This is a binder design run against a group 1 truncated hemoglobin from Flavobacteriales.

Target sequence: MKNPFKVMLVLLAVSISFASCKDDDDDTVVTPTPTPTEKSIYEKLGGTEMVEDPNNAGVMIEKGKLTLRSVVDSTIFVIAGDTLLQPYFTTLLGEVGQGDLSGFTALSMSLTNFFSAATGSKTITYNGRNMTDAHDPAKYSRMAQKADDAAMDAFIADVVTGAGQNGVPPTDPIIGEIGALLETLRPQVVQR

Starting binder, a nanobody, with residues numbered straight along the chain: QVQLVESGGGSVQAGGSLRLSCAASGRTSRIRAMAWFRQAPGKERENVAVIFWNSGDTYYAESVKGRFTISRDNAKNTVYLQMNSLKPEDTAVYYCAAVQPLLSENSGPNGYEYWGQGTQVTVSS

In silico complex, binder last:
Amino acid sequence: MKNPFKVMLVLLAVSISFASCKDDDDDTVVTPTPTPTEKSIYEKLGGTEMVEDPNNAGVMIEKGKLTLRSVVDSTIFVIAGDTLLQPYFTTLLGEVGQGDLSGFTALSMSLTNFFSAATGSKTITYNGRNMTDAHDPAKYSRMAQKADDAAMDAFIADVVTGAGQNGVPPTDPIIGEIGALLETLRPQVVQR
Amino acid sequence: QVQLVESGGGSVQAGGSLRLSCAASGRTSRIRAMAWFRQAPGKERENVAVIFWNSGDTYYAESVKGRFTISRDNAKNTVYLQMNSLKPEDTAVYYCAAVQPLLSENSGPNGYEYWGQGTQVTVSS
């Protein structure tokens, strides 16, 4: 099947709604701009400093987004080898087993936008599906099983591994901040 | 910006072995996965094996599982395809392919940006 992207978006849409009761997309508007002495995770990752996109010569990208893309890309490949998470991505992995990585590319774009917004970007938004509906197997037959705590633990661990592959050791304080962010999503992702 | 060169093809009797190599050169530091594809006469190109750069995880087409092994030499930026117990149906042109970070809109066929020119493998009965 050609829709592993929809399943992966489902698992991640929960994270966007963690602070939201506002219309149109901009939880960061409801979430106050940090005080002058406070940096968002996105700013710590390079923020809005413009650098050349290594995949698209002559095109500029925010350094925070590039950092997150690098971690996301590594994490996707870690997930692909993680037997605890593979059952949630059978369509995507079937495509990879047939030599088709286009689903990985689409997933990378969605996760990068999601983490950019969730970590505090004011310029990048995530406009994916409603997280609650997307993780409800009764509403999406492609969600063949509910995510459990072991799956959430494995996902968080794989993000930490992906960060490590990009030079961010697990002892770096930013890993704790990212982990805490992901933990706020657990009640929405782990459906019973 | 990445060039891929296959070698090691040739003719072999059924049951024999061959080892293909694919050397990557140029801007190779951002390669995330490499793969072997093959195309037999009159057939569609098909994936044979994939290896992921950072995890080392491998994936194989069902028709080659247990007979073929993909591997990588990190120091040489080279991937290999060890082909054992070869069958006449393995006769094909074998292509190496590579992908860099996944956010590129410049992805080629199957999401692979870079392709080699191919090497012929012929397995006789």

Every structure and every verdict on binding here is computed, and no experiment stands behind any of them.

Q: Would you expect D57N plus Y112F, one swap in CDR2 and one in CDR3, to loosen this binder's hold on the target?

A: No, the mutant is predicted to tighten it, and it becomes the template for what follows. The starting design has no pose reliable enough to read, so there is no "before" to compare. In the mutant, the binder's N57 side chain hydrogen-bonds to the backbone of the target's A80, and the binder's F112 rests against the target's L101. Phenylalanine is the greasier ring, which probably suits a leucine neighbor, but the two swaps arrive together and neither can claim the gain.

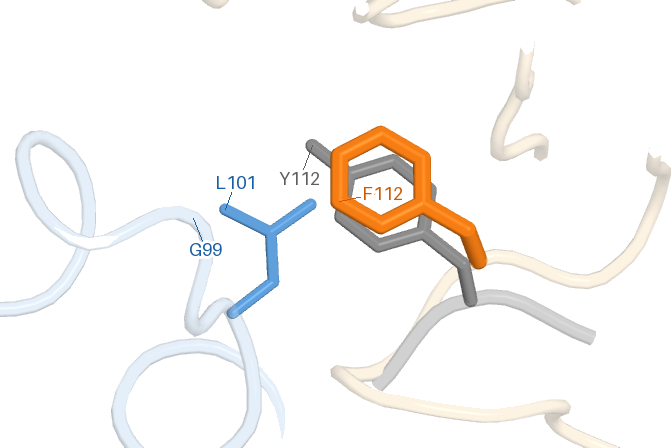
Close-up of Y112F, with the old side chain in gray, the new one in orange and the target's G99 and L101 in blue. Only one of the repeated predictions is pictured each time, with dashes for its possible hydrogen bonds; the text goes by what most predictions agree on, which may be fewer bonds.

Q: True or false: the mutant carrying V99A and E105S, both in CDR3, would outperform the template in binding the target.

A: False, the two are predicted to tie, and the template stays. In the template, the binder's V99 packs against the target's L101; alanine, being smaller, hardly reaches it. At 105, the template's glutamate only grazes the target's N56, while serine hydrogen-bonds to that residue through both its backbone and its side chain. Elsewhere, the binder's Y59 gains a hydrogen bond to the backbone of the target's A80, and the binder's R32 loses one to the target's S74. Gains and losses may simply cancel.

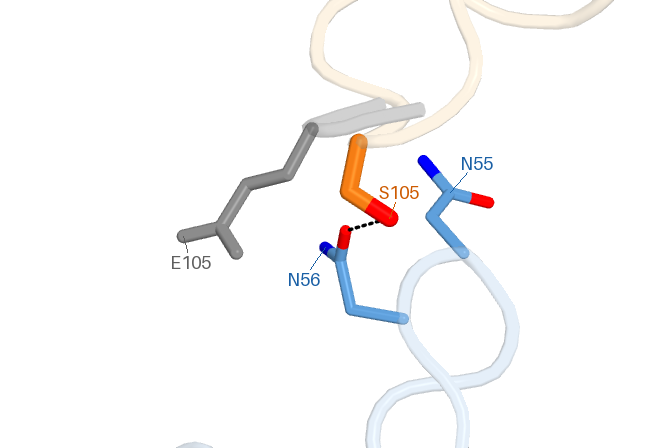
Close-up of E105S beside the target's N55 and N56.

Q: What do L103F and G111D, two more CDR3 swaps, do to binding?

A: They are predicted to weaken it badly, so the template is kept. There, the binder's L103 makes a backbone hydrogen bond to the target's R69 and packs its side chain on the target's R69 and S108. The binder's G111 just brushes the target's L101. The mutant yields no trustworthy pose, so its new contacts can't be read. Phenylalanine may be too bulky for the spot leucine fills, though the aspartate could equally be at fault.

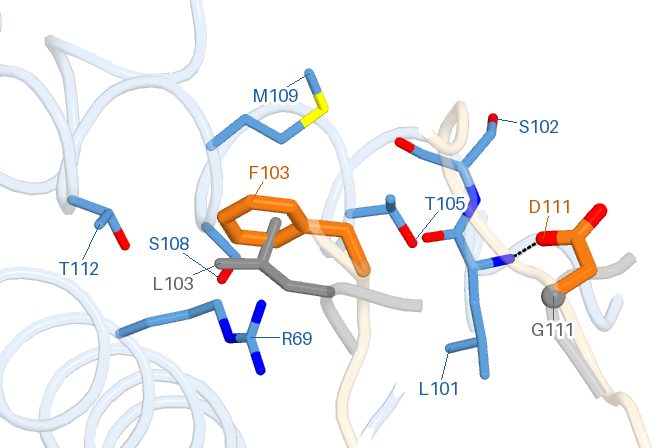
Close-up of L103F and G111D, with the target's R69, L101, S102, T105, S108, M109 and T112.

Q: Does the mutant with L103E and N110Y, again in CDR3, still hold onto the target as well as before?

A: No, it is predicted to hold on far less well, and the template doesn't change. The binder's L103 has the same role as in the last question. The binder's N110 uses its side chain to hydrogen-bond to the backbone of the target's G99, and pairs backbone to backbone with the target's L101. Once more the model can't settle the mutant into a dependable pose. A charged glutamate is likely a poor stand-in for a greasy leucine, but the tyrosine changes at the same time.

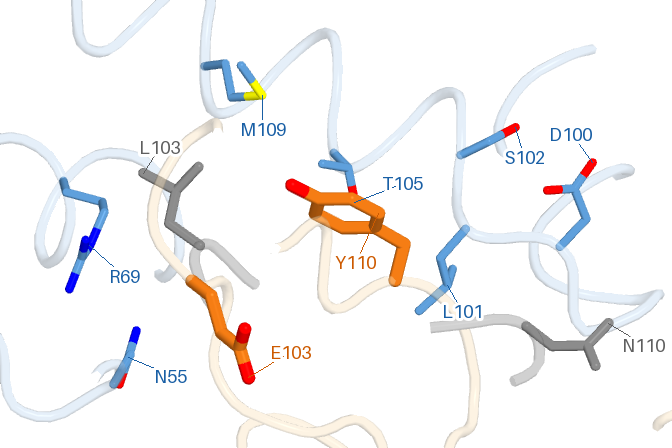
Close-up of L103E and N110Y, with the target's N55, R69, D100, L101, S102, T105 and M109.

Q: Are Y59F in CDR2 and N110F in CDR3 tolerated together without loss of affinity?

A: Yes, predicted affinity is about the same, and the template carries on. The binder's residue 59 lies against the target's V96 and G97 with either ring, so the tyrosine's hydroxyl seems dispensable here. At 110, phenylalanine gives up the side-chain hydrogen bond to the backbone of the target's G99 but keeps the backbone pairing with the target's L101. Two binder arginines also find new contacts: R27 hydrogen-bonds to the backbone of the target's P54, and R32 packs on the target's S74.

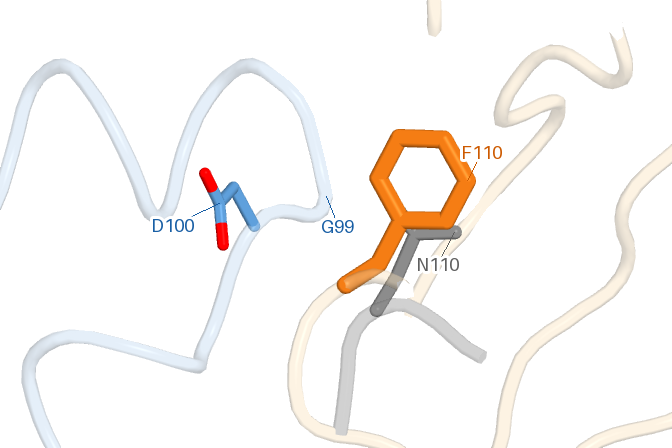
Close-up of N110F near the target's G99 and D100.

Q: Would you expect N54V and Y59T, both in CDR2, to loosen this binder's hold on the target?

A: Yes, the predicted hold loosens drastically, and the template stands. The binder's N54 has only a glancing touch on the target's Q165, whereas the binder's Y59 lays its ring on the target's V96 and G97. No usable pose emerges for the mutant. Threonine has no ring to offer, which probably matters, since phenylalanine at the same position did no harm. The valine at 54 may contribute too.

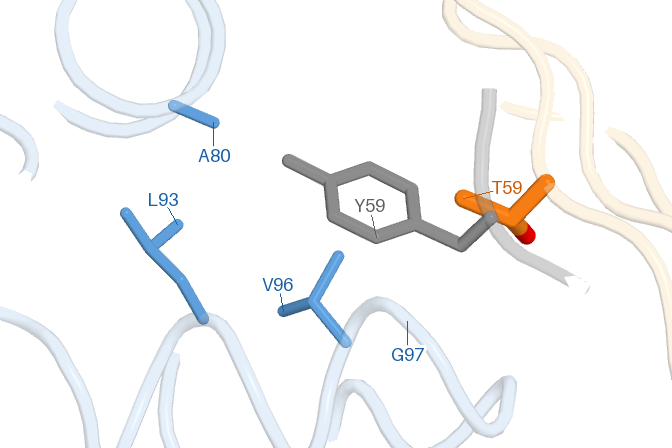
Close-up of Y59T, with the target's A80, L93, V96 and G97.

Q: True or false: the mutant with R32N in CDR1 and F52L in CDR2 would outperform the template in binding the target.

A: True, it is predicted to outperform it by a wide margin, and it takes over as the template. The contacts don't explain why. The binder's R32 hydrogen-bonds to the target's S74 and packs on the target's F77; N32 keeps only the packing. The binder's F52 touches the target's F77, A80, V96 and F104; L52 keeps just F77 and A80. The one listed gain is the binder's F112 reaching the target's G99. On paper this is a sparser interface, yet it ranks much higher.

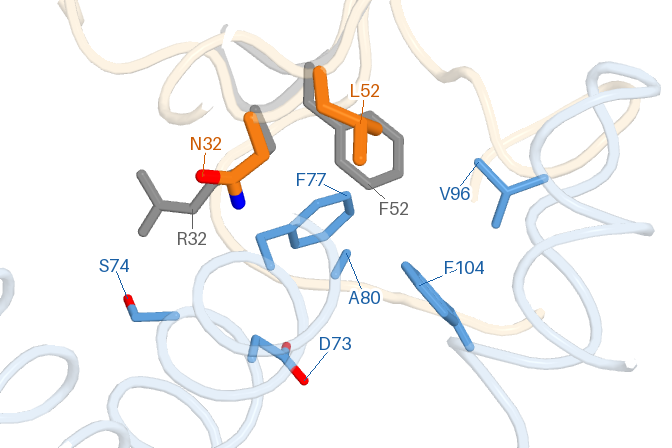
Close-up of F52L and R32N, with the target's D73, S74, F77, A80, V96 and F104.

Q: What do L52F in CDR2 and E105T in CDR3 do to binding?

A: They are predicted to weaken it severely, so the template remains. Residue 52 actually gains a neighbor: the binder's leucine packs on the target's F77 and A80, and phenylalanine adds the target's V96. At 105, the template's glutamate packs on the target's M109, while threonine finds no lasting partner. That one lost contact hardly accounts for so large a drop, and the contacts leave the rest unexplained.

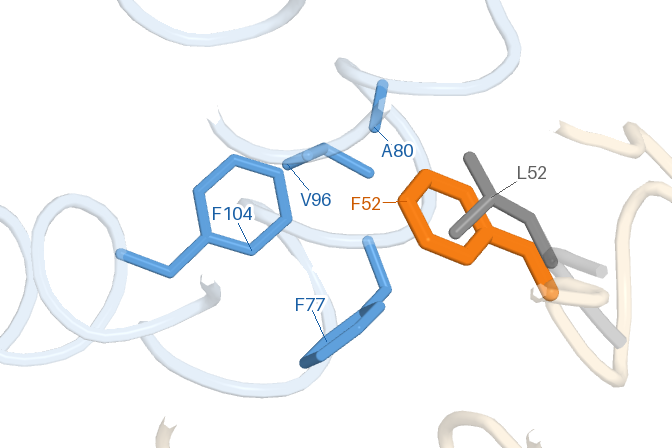
Close-up of L52F against the target's F77, A80, V96 and F104.

Q: Does the mutant with R30Y in CDR1 and S55N in CDR2 still hold onto the target as well as before?

A: No, it is predicted to hold on less well, and the template is retained. The binder's R30 hydrogen-bonds to the target's S74; tyrosine packs on the target's P54 instead. The binder's S55 barely meets the target's G81, while its asparagine replacement hydrogen-bonds to the backbone of the target's F77. There are other gains as well: the binder's N54 hydrogen-bonds to the target's Q165, and the binder's P101 packs on the target's N55 and R69. Losing the arginine's charge may hurt, but the longer contact list doesn't show why the mutant ranks lower.

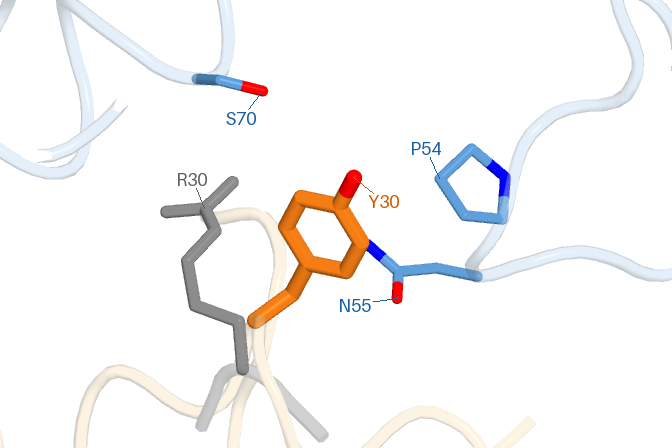
Close-up of R30Y, with the old binder laid onto the new pose and the target's P54, N55 and S70 shown.

Q: Are A33L in CDR1 and N110G in CDR3 tolerated together without loss of affinity?

A: Yes, affinity is predicted to be roughly unchanged, and the template holds its place. The binder's A33 only skims the target's F77, and the larger leucine packs on it properly. At 110, glycine has no side chain to bond with the backbone of the target's G99, but the backbone pairing with the target's L101 survives. The extra greasy contact may offset the lost hydrogen bond.

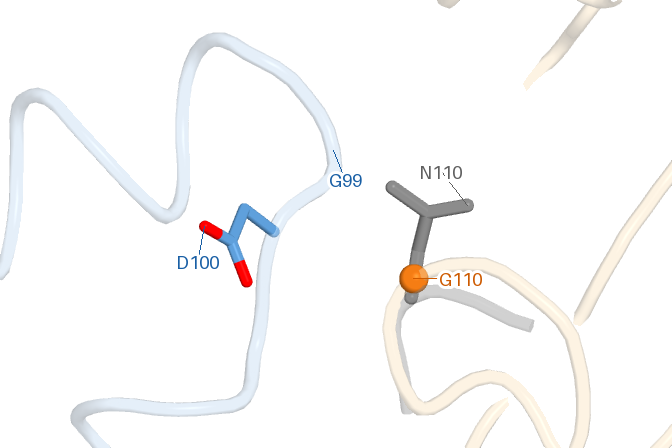
Close-up of N110G near the target's G99 and D100.

Q: Would you expect L102Y and G111R, both in CDR3, to loosen this binder's hold on the target?

A: Yes, the hold is predicted to loosen, and the template is unchanged. The binder's L102 packs on the target's P54 and S70. Tyrosine shifts to the target's N55 and R69 and adds a backbone hydrogen bond to the target's D73. The binder's G111 lightly touches the target's L101, and arginine packs on both L101 and S102 there. Both positions gain contacts while the prediction falls, so the contacts don't explain this one.

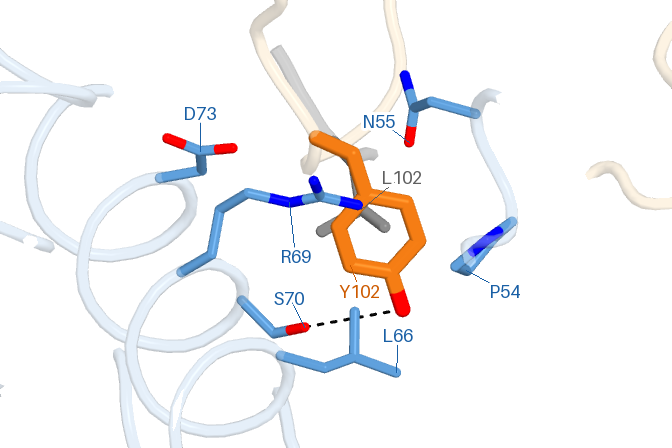
Close-up of L102Y, with the target's P54, N55, L66, R69, S70 and D73.

Q: True or false: the mutant with S104T and F112P, both in CDR3, would outperform the template in binding the target.

A: False, it is predicted to underperform by a large margin, and the template goes forward. In that template, the binder's S104 packs on the target's N55, and the binder's F112 sits against the target's G99 and L101. The model finds no pose it can stand behind for the mutant. Proline brings no aromatic ring to replace phenylalanine's, a likely handicap, although the threonine at 104 is never tested apart from it.

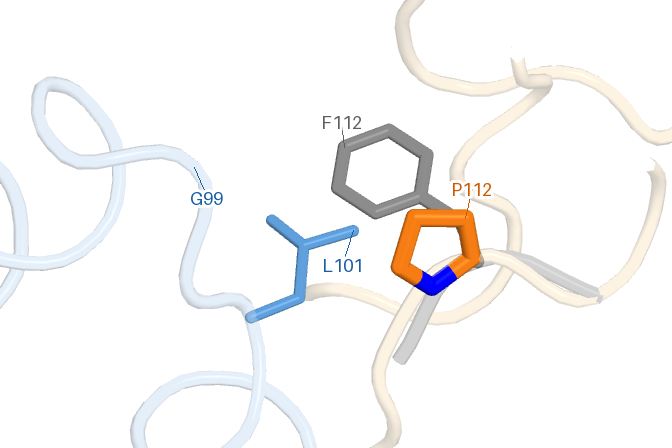
Close-up of F112P, with the mutant laid onto the earlier design's pose beside the target's G99 and L101.

Q: What do L102N and L103N, neighbors in CDR3, do to binding?

A: They are predicted to weaken it greatly, leaving the template in place. The binder's L102 packs on the target's P54 and S70; asparagine has only a backbone hydrogen bond to the target's D73. The binder's L103 makes a backbone hydrogen bond to the target's D73 and packs on the target's D73, F77, F104, T105 and S108. Its asparagine replacement hydrogen-bonds to the target's D53 and packs on the target's R69. The binder's R30, A33 and N54 pick up contacts with the target's S70, F77 and Q165, while F112 loses the target's G99. Polar asparagines are probably weak substitutes for leucines that lean on greasy neighbors such as F77 and F104.

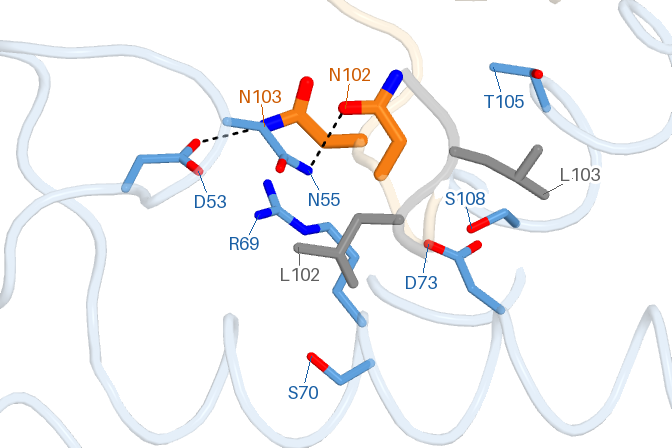
Close-up of L102N and L103N, with the target's D53, N55, R69, S70, D73, T105 and S108.

Q: Does the mutant with L52D and S55M, both in CDR2, still hold onto the target as well as before?

A: No, its predicted hold is far poorer, and the template survives. The binder's L52 packs on the target's F77 and A80, while the binder's S55 barely meets the target's G81. The mutant gives no pose firm enough to interpret. A negative charge facing a phenylalanine and an alanine is a likely problem, though methionine at 55 is a sizable change of its own.

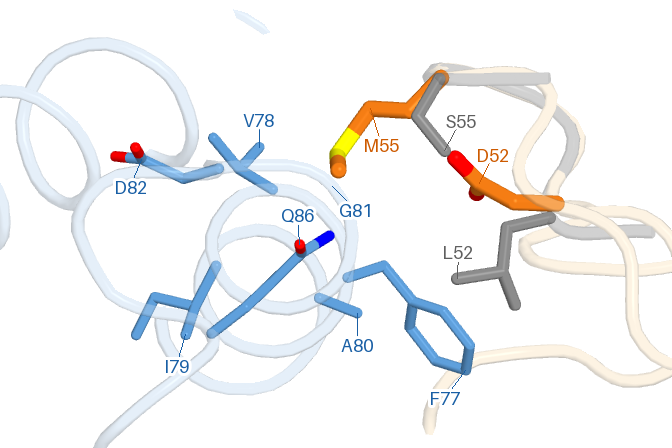
Close-up of S55M and L52D, with the mutant laid onto the earlier design's pose and the target's F77, V78, I79, A80, G81, D82 and Q86 shown.

Q: Are P101A and L103V, both in CDR3, tolerated together without loss of affinity?

A: Yes, and predicted affinity even improves, making this mutant the new template. The binder's P101 barely reaches the target's D73, whereas A101 packs on the target's N55. At 103, valine gives up leucine's broad set of contacts and packs only on the target's R69. Around them, the binder's A33 now packs on the target's F77, N54 hydrogen-bonds to the target's Q165, and L102 makes a backbone hydrogen bond to the target's T105. The smaller side chains may let the loop settle differently, but the two swaps can't be separated.

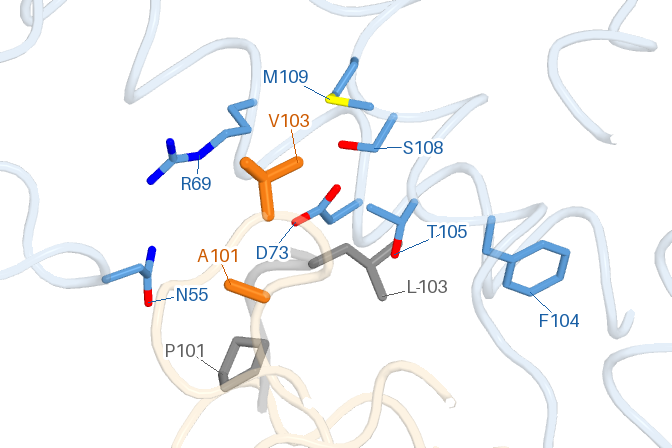
Close-up of L103V and P101A, with the target's N55, R69, D73, F104, T105, S108 and M109.

Q: Would you expect R30K in CDR1 and A101S in CDR3 to loosen this binder's hold on the target?

A: No, the hold is predicted to stay about the same, so the template is not replaced. The binder's R30 hydrogen-bonds to and packs on the target's N166; lysine keeps the hydrogen bond. Serine at 101 still packs on the target's N55 and adds hydrogen bonds to the target's N55 and D73. Against that, the binder's A33 loses the target's F77, N54 loses the target's Q165, and S104 loses a hydrogen bond to the backbone of the target's N55. The new polar contacts may just balance the lost ones.

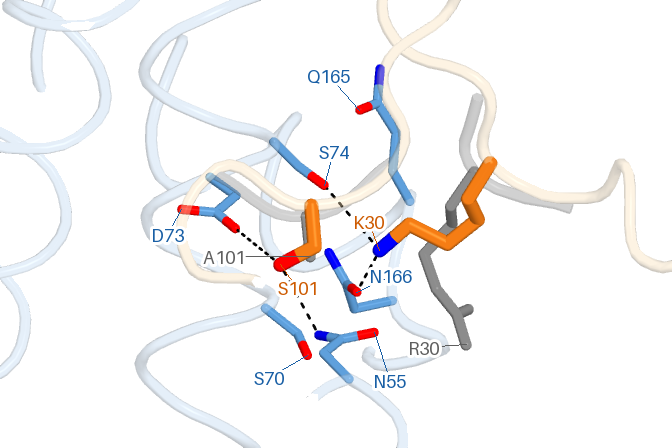
Close-up of R30K and A101S, with the target's N55, S70, D73, S74, Q165 and N166.

The overall best is therefore the mutant with P101A and L103V, which also carries D57N, Y112F, R32N and F52L. It is predicted to bind far better than the starting design.

Final binder: QVQLVESGGGSVQAGGSLRLSCAASGRTSRINAMAWFRQAPGKERENVAVILWNSGNTYYAESVKGRFTISRDNAKNTVYLQMNSLKPEDTAVYYCAAVQALVSENSGPNGFEYWGQGTQVTVSS

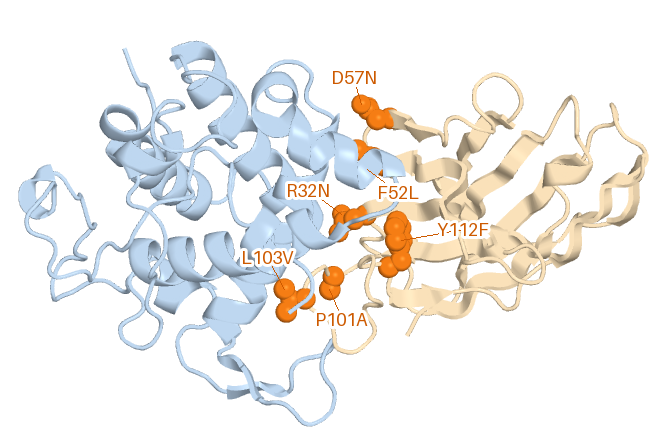
The whole final complex, with the target in pale blue, the binder in pale orange and the side chains that differ from the start shown as orange spheres.

So what does this target want from a binder? The predictions favor a greasy core. Binder position 52 faces the target's F77 and A80 and does best with leucine; aspartate there coincides with a collapse, and so does a return to phenylalanine, each alongside a second swap. Position 102 suits leucine, which in the final model packs among the target's I76, F77 and F104. Position 103 favors a modest greasy side chain, leucine or valine. Phenylalanine, glutamate and asparagine all fare badly there, though always with a partner swap.

Aromatic rings belong at the edge of the site. Position 59 accepts tyrosine or phenylalanine against the target's G97, but threonine appears in a failing pair. Position 112 favors phenylalanine beside the target's G99 and L101, and proline is best avoided.

Polar contacts frame this core. A positive charge at 30 can reach the target's N166, and arginine and lysine look interchangeable. S104 and E105 meet the target's N55, N56 and A57, largely through hydrogen bonds; serine at 105 is tolerated in an early template, while threonine there is a risk not tested on its own. Position 110 is forgiving, since phenylalanine and glycine both keep its backbone pairing with the target's L101. Glycine at 111 is best left alone, as both charged replacements come with losses. Above all, a longer contact list is no guarantee: the largest predicted gain comes with fewer contacts at the swapped positions.